Engineer: Which surface of the target, GTP-dependent dephospho-CoA kinase, does this 94-residue minibinder cover?

Analyst: An exposed strand, the long loop leading into it and part of a neighbouring helix. The structures and outcomes here all come from computation, so they are plausible but unverified.

Engineer: The target sequence is: MLVLPEELREKLKKPFGKVYKTLPDIDGDIVTVGDIVTKTAIENNIIPKLSIFDLKTRRNIPVKINHVFKKVIKVKNPPGCISDEAIESIKYLSTINDRNIALLVDGEEDLLALIVIKYFPIGTYVLYGQPDEGIVVLKINKKLKQEIEEILKQFKKI

The starting binder, our first parent sequence, is: QSIRIYEFTEDETLFFNAYQIYESSEDDEELAEAIEENFDDDELRDIAEALEDDEGLDYMYRFLSENFGVDDDEARALADVLYDYFLERRRRRQ

In silico complex, binder last:
Amino acid sequence: MLVLPEELREKLKKPFGKVYKTLPDIDGDIVTVGDIVTKTAIENNIIPKLSIFDLKTRRNIPVKINHVFKKVIKVKNPPGCISDEAIESIKYLSTINDRNIALLVDGEEDLLALIVIKYFPIGTYVLYGQPDEGIVVLKINKKLKQEIEEILKQFKKI
Amino acid sequence: QSIRIYEFTEDETLFFNAYQIYESSEDDEELAEAIEENFDDDELRDIAEALEDDEGLDYMYRFLSENFGVDDDEARALADVLYDYFLERRRRRQ
């Protein structure tokens, strides 16, 4: 299990891509991280390859997404952590051709975007929420993967 | 402790998808449209067959409760709705 050290929190507040108030045209495979971003993509007639979202909102209200997924995987991921089962699941999902997959997170999903960038192919788009600013859209590239590896090395391994 | 990937079975995926559609629909008309658009006859038959006996009902209740905190009253409401749509669709085909 990887644990986020307090000193990294400010670095991770910086978006890894451009922030949009409305989704741009995206040509390619998409991974969404968060229920709001997933709903936004679906409402714009975009079906992600992978949608990663928690089971409940911040106020413990069940997450509701009006969409039918082809496959569903569930993982536990404690707050401020990247669990081994989340890593193994995202690694597995990066190797298959299926799309329209939900990865349901019991816990918090925010840090899992780092694992998506690590394992998903170059050219994949990752979408996640930037609080009070909009949706971050990034396209995975070699430089970004190298940056993420350096960040992950700073996590505490338990 | 060994880490296992928990992938939903086909039935569990159907129960999850049905629950999400049910919870996301604001009224009966919206629910009916969503079910019609998202489930084919084979899927509705599979759900109805799973729900016709106590073992199937108990399995669905445990699945929804353990994974999503759905109580038995909510699970029964969902089961009744899905079964009614299966009967309605089968009647139209006869």

The first variant mutates the binder with E7K, F8Y and E30Y. Glu7 forms a salt bridge with target Lys71, Phe8 lies against target Val72, Lys74 and Leu104, and Glu30 has no stable contact. Would it lose grip?

Analyst: Yes, its predicted grip loosens greatly, and no reliable placement emerges. A lysine facing target Lys71 could turn attraction into repulsion, though the tyrosines may also contribute.

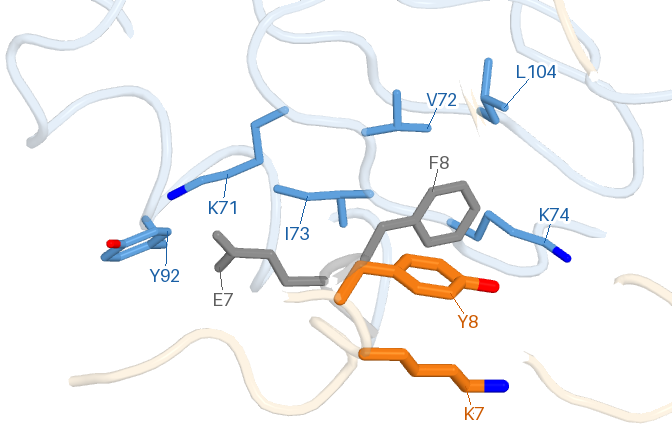
F8Y and E7K near target Lys71, Val72 and Leu104, with old side chains gray, new ones orange and target residues blue. Each close-up shows one of several predicted models, with close polar atoms joined by dashes; a bond that most other predictions lack is treated as absent in the text.

Engineer: Take I3K, I5K, N17D and E23L. On the target, Ile3 touches Asp84 and Glu85, Ile5 meets Ile73, Ser89 and Tyr92, Asn17 hydrogen-bonds to the Phe69 backbone, and Glu23 grazes Lys64. Is the binder less effective?

Analyst: Yes, far less in the prediction, with no dependable pose. Perhaps lysine suits Ile5's greasy surroundings poorly, or aspartate cannot donate Asn17's hydrogen bond.

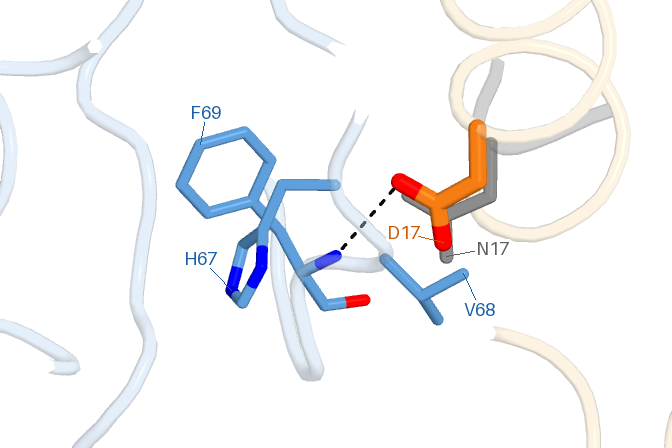
N17D beside target His67, Val68 and Phe69.

Engineer: Suppose someone swaps in E7Y, N67Q and F68L. Glu7 pairs with target Lys71, Asn67 hydrogen-bonds to target Lys74, and Phe68 rests on target Leu55 and Leu104. An upgrade?

Analyst: Yes, a predicted upgrade, and this becomes the parent sequence. Tyr7 gives up the salt bridge but still covers target Ile73, Gln67 adds a backbone hydrogen bond with target Lys74, and Leu68 makes only light contact. Binder Ile5 shifts toward target Val75 and Glu85. The extra bond may help, but no mutation is tested alone.

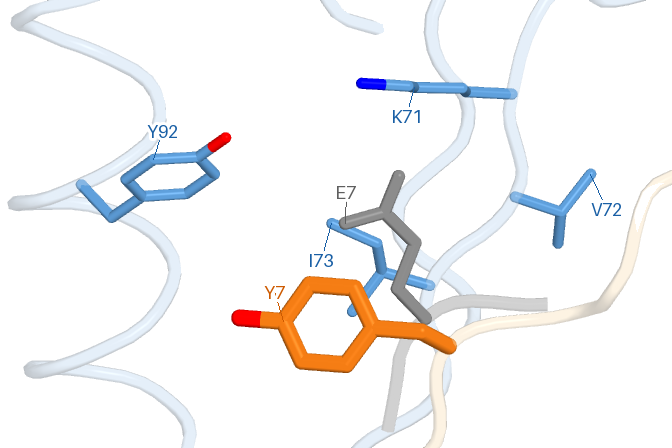
E7Y near target Lys71, Ile73 and Tyr92.

Engineer: Consider Y19R, E43R, E66W and Q67A. Tyr19 hydrogen-bonds to target Lys64 and Gln67 to target Lys74, while Glu43 and Glu66 skim target Val68 and Lys74. True or false: this makes a weaker binder.

Analyst: True, it is predicted to be much weaker, without a credible pose. Removing hydrogen-bonding groups and adding positive charge near a lysine-rich surface could both hurt.

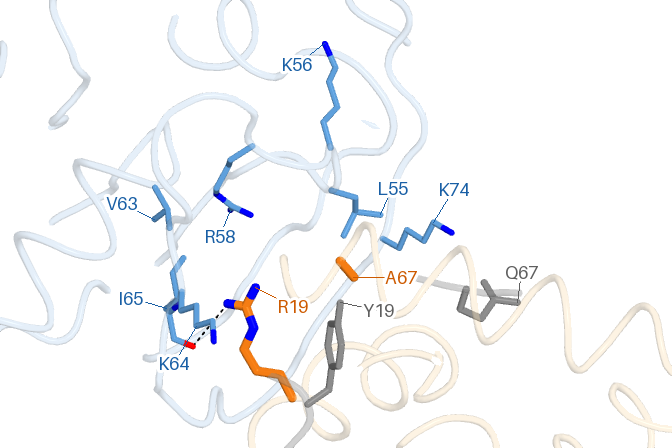
Y19R and Q67A with target Lys64 and Lys74.

Engineer: Is binding lost with R4Q, F8L, Q67D and E74N? Arg4 sits near target Lys76, Phe8 covers target Val72, Lys74 and Leu104, Gln67 bonds to target Lys74, and Glu74 brushes target Lys56.

Analyst: Yes, predicted binding declines steeply. Leu8 holds target Val72 but misses the other two, Asp67 keeps only the backbone bond, and Gln4 and Asn74 have no lasting partners. Leucine may be too short to replace the ring.

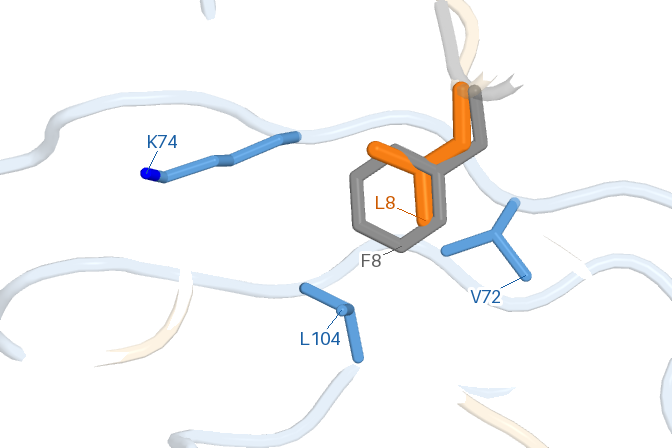
F8L with target Val72, Lys74 and Leu104.

Engineer: Now combine F8L with Y19A, E23M and A34G. Phe8 sits as before, Tyr19 and Glu23 contact target Lys64, and Ala34 grazes target Asn66. Would the grip slip?

Analyst: Yes, badly in the model, which finds no convincing arrangement. Besides shrinking position 8, this removes two polar partners of target Lys64, and glycine may destabilize the binder's second helix.

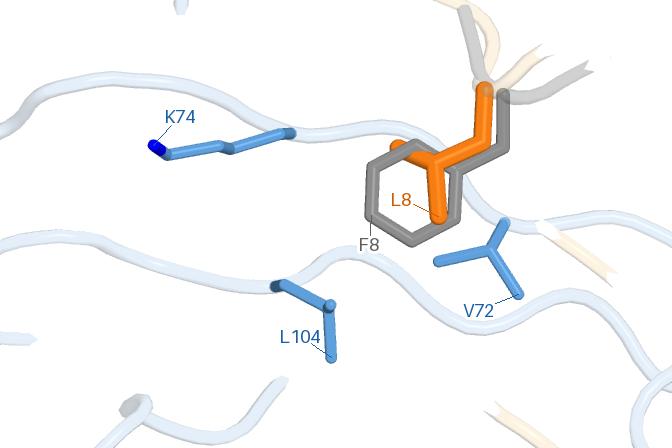
F8L shown against target Val72, Lys74 and Leu104.

Engineer: Do I3N, Q20M, D53N and V81A render the binder less effective? Ile3 touches target Glu85, Gln20 lightly meets target Phe53, Lys64 and Ile65, and Asp53 and Val81 have no regular contact.

Analyst: No, it is predicted to be more effective, and becomes the parent sequence. Met20, in the first helix, settles against target Ile65, while the other three new residues make no consistent contact. Binder Arg4 now forms a salt bridge with target Glu85, and binder Ile21 reaches target Val68. Methionine plausibly suits that nonpolar patch, though the credit cannot be divided.

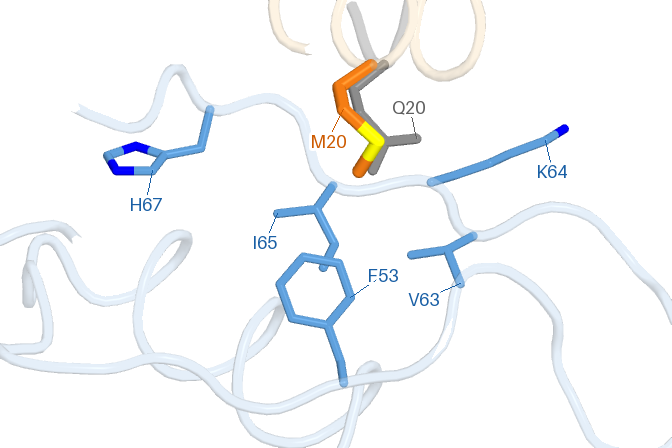
Q20M among target Phe53, Val63 and Ile65.

Engineer: Suppose we use R4Y, E66R and L68E. Arg4 pairs with target Glu85, Glu66 skims target Lys74, and Leu68 leans on target Leu55. Is that an upgrade?

Analyst: No, a large predicted downgrade. Tyr4 touches target Glu85 without a salt bridge, and Arg66 stays peripheral. Glu68 pairs with target Lys56 but also approaches the negative target Asp106. That repulsion and the lost nonpolar contact may outweigh the new pair.

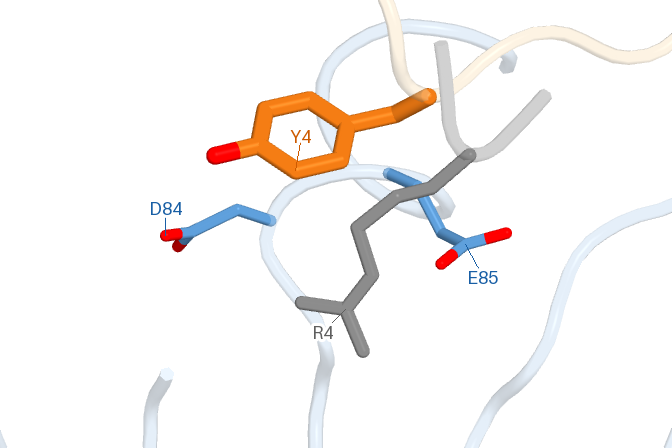
R4Y beside target Asp84 and Glu85.

Engineer: Next come R4W, F16V and G69K. Arg4 binds target Glu85, Phe16 nestles among target Phe69, Val72 and Leu104, and Gly69 brushes target Lys56. True or false: binding weakens.

Analyst: True, sharply, as modelled. Trp4 finds no stable partner, Val16 reaches only target Val72, and binder Phe8 loses target Leu104. Lys69 gains a salt bridge with target Asp106, which apparently cannot repay an underfilled hydrophobic patch.

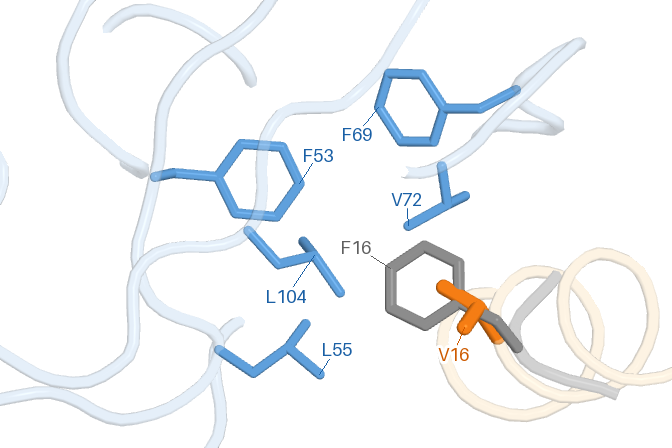
F16V near target Phe69, Val72 and Leu104.

Engineer: Is binding lost with R4N, Y6D, N38D and Q67Y? On the target, Arg4 pairs with Glu85, Tyr6 bonds backbone to backbone with Lys74, Asn38 touches Val68, and Gln67 also bonds to Lys74.

Analyst: No, predicted binding is roughly preserved, and the parent sequence stays. Asn4, Asp6 and Asp38 make only glancing contacts, while Tyr67 keeps the backbone bond and lies along target Lys74. The Arg4 salt bridge therefore looks dispensable.

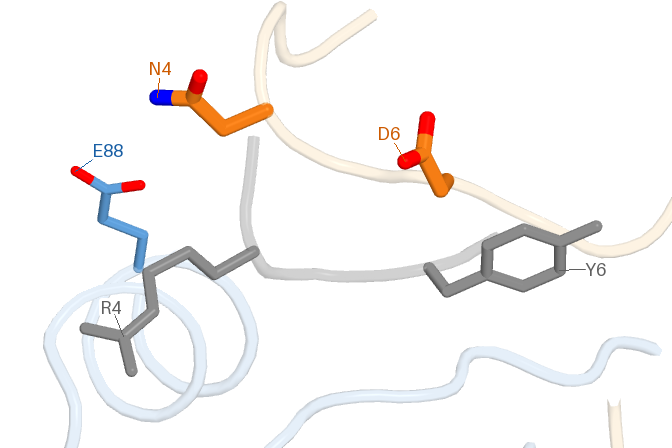
R4N and Y6D with target Glu88, the old binder superimposed on the new pose.

Engineer: What about R4M, Y7F, F8Y and L68N? Their positions contact target Glu85, Ile73, Val72 with Leu104, and Leu55, respectively. Would the grip loosen?

Analyst: Yes, the computed grip loosens. Phe7 adds target Tyr92 and Tyr8 adds target Lys74, but Met4 disengages, Asn68 hardly meets target Leu55, and binder Gln67 loses a hydrogen bond. Placing polar groups at 8 and 68, beside nonpolar surface, may be the cost.

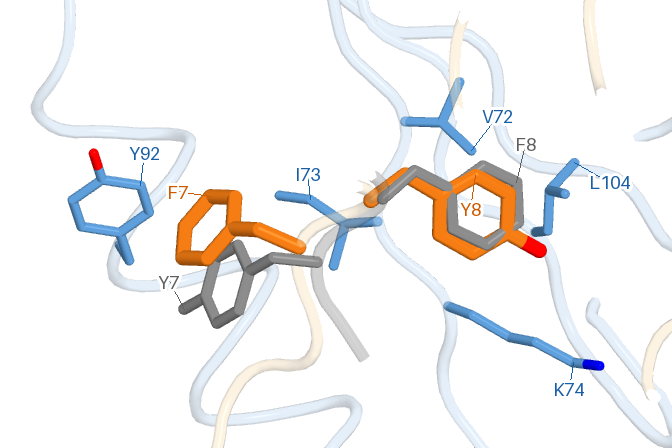
F8Y and Y7F with target Val72, Ile73, Tyr92 and Leu104.

Engineer: Tyr7, Asn38 and Leu68 rest on target Ile73, Val68 and Leu55. Do Y7V, N38L and L68V make the binder less effective?

Analyst: No, about equally effective in the prediction, so the parent sequence is unchanged. Val7 still meets target Ile73, Leu38 moves to target Asn66, and Val68 of the binder just reaches target Leu55. Smaller nonpolar side chains seem adequate at 7 and 68.

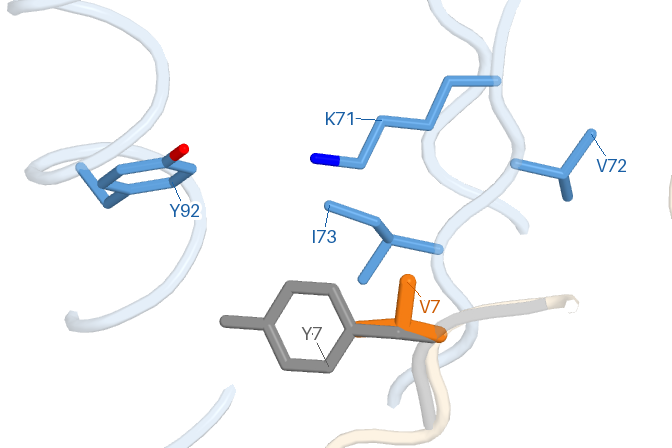
Y7V beside target Ile73 and Tyr92.

Engineer: Suppose R4G, N38L and Q67N go in, replacing partners of target Glu85, Val68 and Lys74. An upgrade?

Analyst: No, the model calls it a wash, and the parent sequence remains. Gly4 makes slight contact, Leu38 again meets target Asn66, and Asn67 retains the backbone bond. This suggests that neither the Arg4 salt bridge nor Gln67's second hydrogen bond is essential.

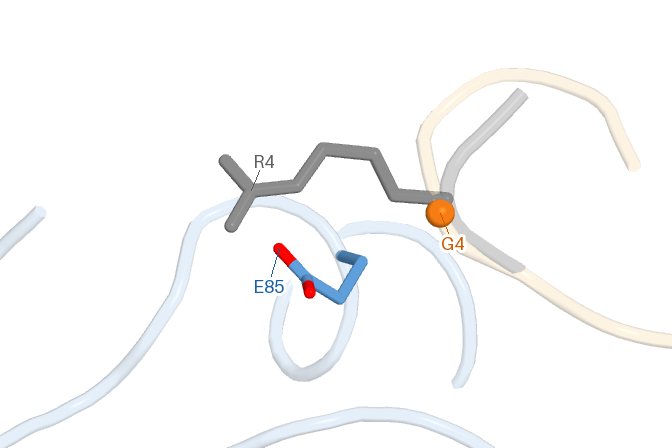
R4G next to target Glu85.

Engineer: Take I5A, F8L, F16W and E66R. On the target, Ile5 sits among Val75, Glu85, Glu88 and Ser89, both phenylalanines share Val72 and Leu104, and Glu66 skims Lys74. True or false: the binder weakens.

Analyst: True, it is expected to weaken greatly. Ala5 and Arg66 make only faint contact, Leu8 again misses target Leu104, and Trp16 trades target Phe69 for Phe53. A larger ring at 16 apparently cannot make up for shrinking 5 and 8, and may fit poorly itself.

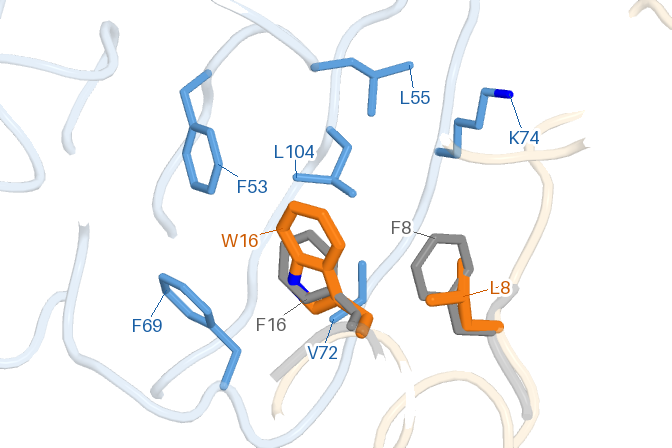
F16W and F8L among target Phe53, Phe69, Val72 and Leu104.

Engineer: Is binding lost with R4I, F16I, I21F and E66Q? On the target, Arg4 pairs with Glu85, Phe16 covers Phe69, Val72 and Leu104, Ile21 touches Asn66 and Val68, and Glu66 grazes Lys74.

Analyst: Yes, predicted binding falls heavily. Ile16 keeps only target Val72, Phe21 adds target His67, and Ile4 and Gln66 have no firm partners. The binder shifts, breaking its Tyr6 backbone bond to target Lys74. Like valine, isoleucine probably leaves the patch underfilled.

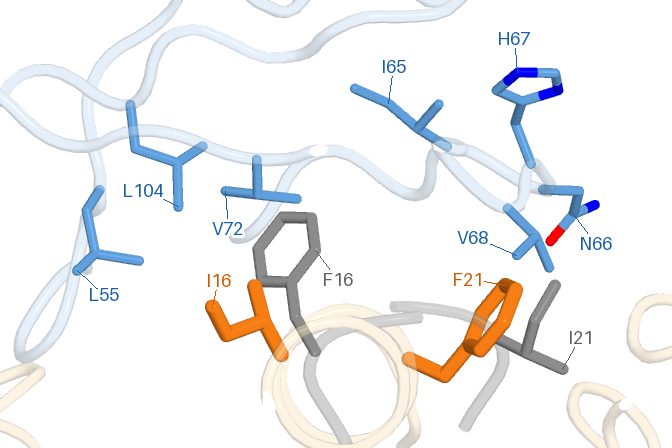
I21F and F16I near target His67, Val68, Val72 and Leu104.

Engineer: Consider Y7E, F16Y, M20Q and Q67N. Tyr7 touches target Ile73, Phe16 fills the same patch, Met20 lies on target Ile65, and Gln67 bonds to target Lys74. Would this variant lose grip?

Analyst: Yes, its predicted grip loosens greatly. Glu7 restores the salt bridge to target Lys71, Gln20 bonds to the target Ile65 backbone, and Asn67 keeps its backbone bond. Tyr16 retains all three neighbours, so its contacts offer no explanation. Burying its hydroxyl may be costly, but three earlier mutations are also reversed here.

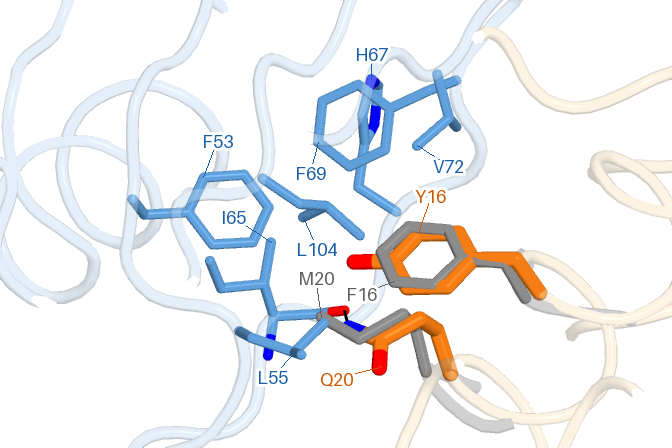
F16Y and M20Q with target Ile65, Phe69, Val72 and Leu104.

Engineer: Which design comes out best, and what does this target want?

Analyst: The parent sequence carrying I3N, E7Y, Q20M, D53N, N67Q, F68L and V81A, predicted to bind far better than the start, with a confidently modelled interface.

Its sequence is: QSNRIYYFTEDETLFFNAYMIYESSEDDEELAEAIEENFDDDELRDIAEALENDEGLDYMYRFLSEQLGVDDDEARALADALYDYFLERRRRRQ

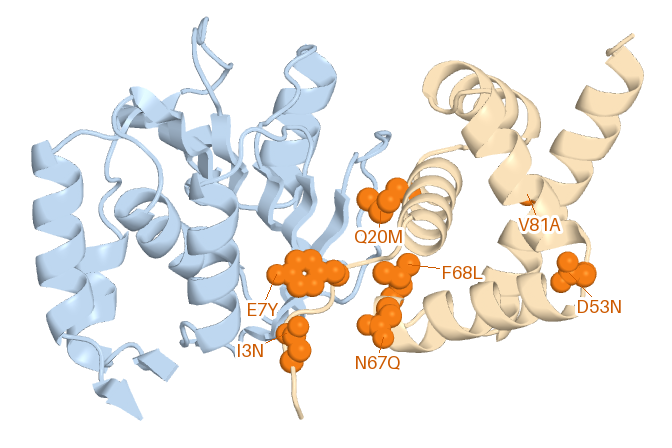
The final complex, with the target pale blue, the binder pale orange and side chains that differ from the start as orange spheres.

Analyst: The predictions favor binder Phe8 and Phe16 over target Val72 and Leu104. Every variant replacing either fares worse, though always alongside other mutations. They also favor Ile5 against the target helix, an uncharged residue at 7 over target Ile73, Met20 on target Ile65 and a nonpolar residue at 68 near target Leu55. Hydrogen bonds from binder Phe8, Asn17 and Ser24 to the target backbone, and from position 67 to target Lys74, complete the interface. Binder positions 4, 6 and 38 appear more forgiving. The predictions argue against shrinking the two phenylalanines or giving them hydroxyls, adding positive charge near the target's lysines, and trading nonpolar contact for a salt bridge.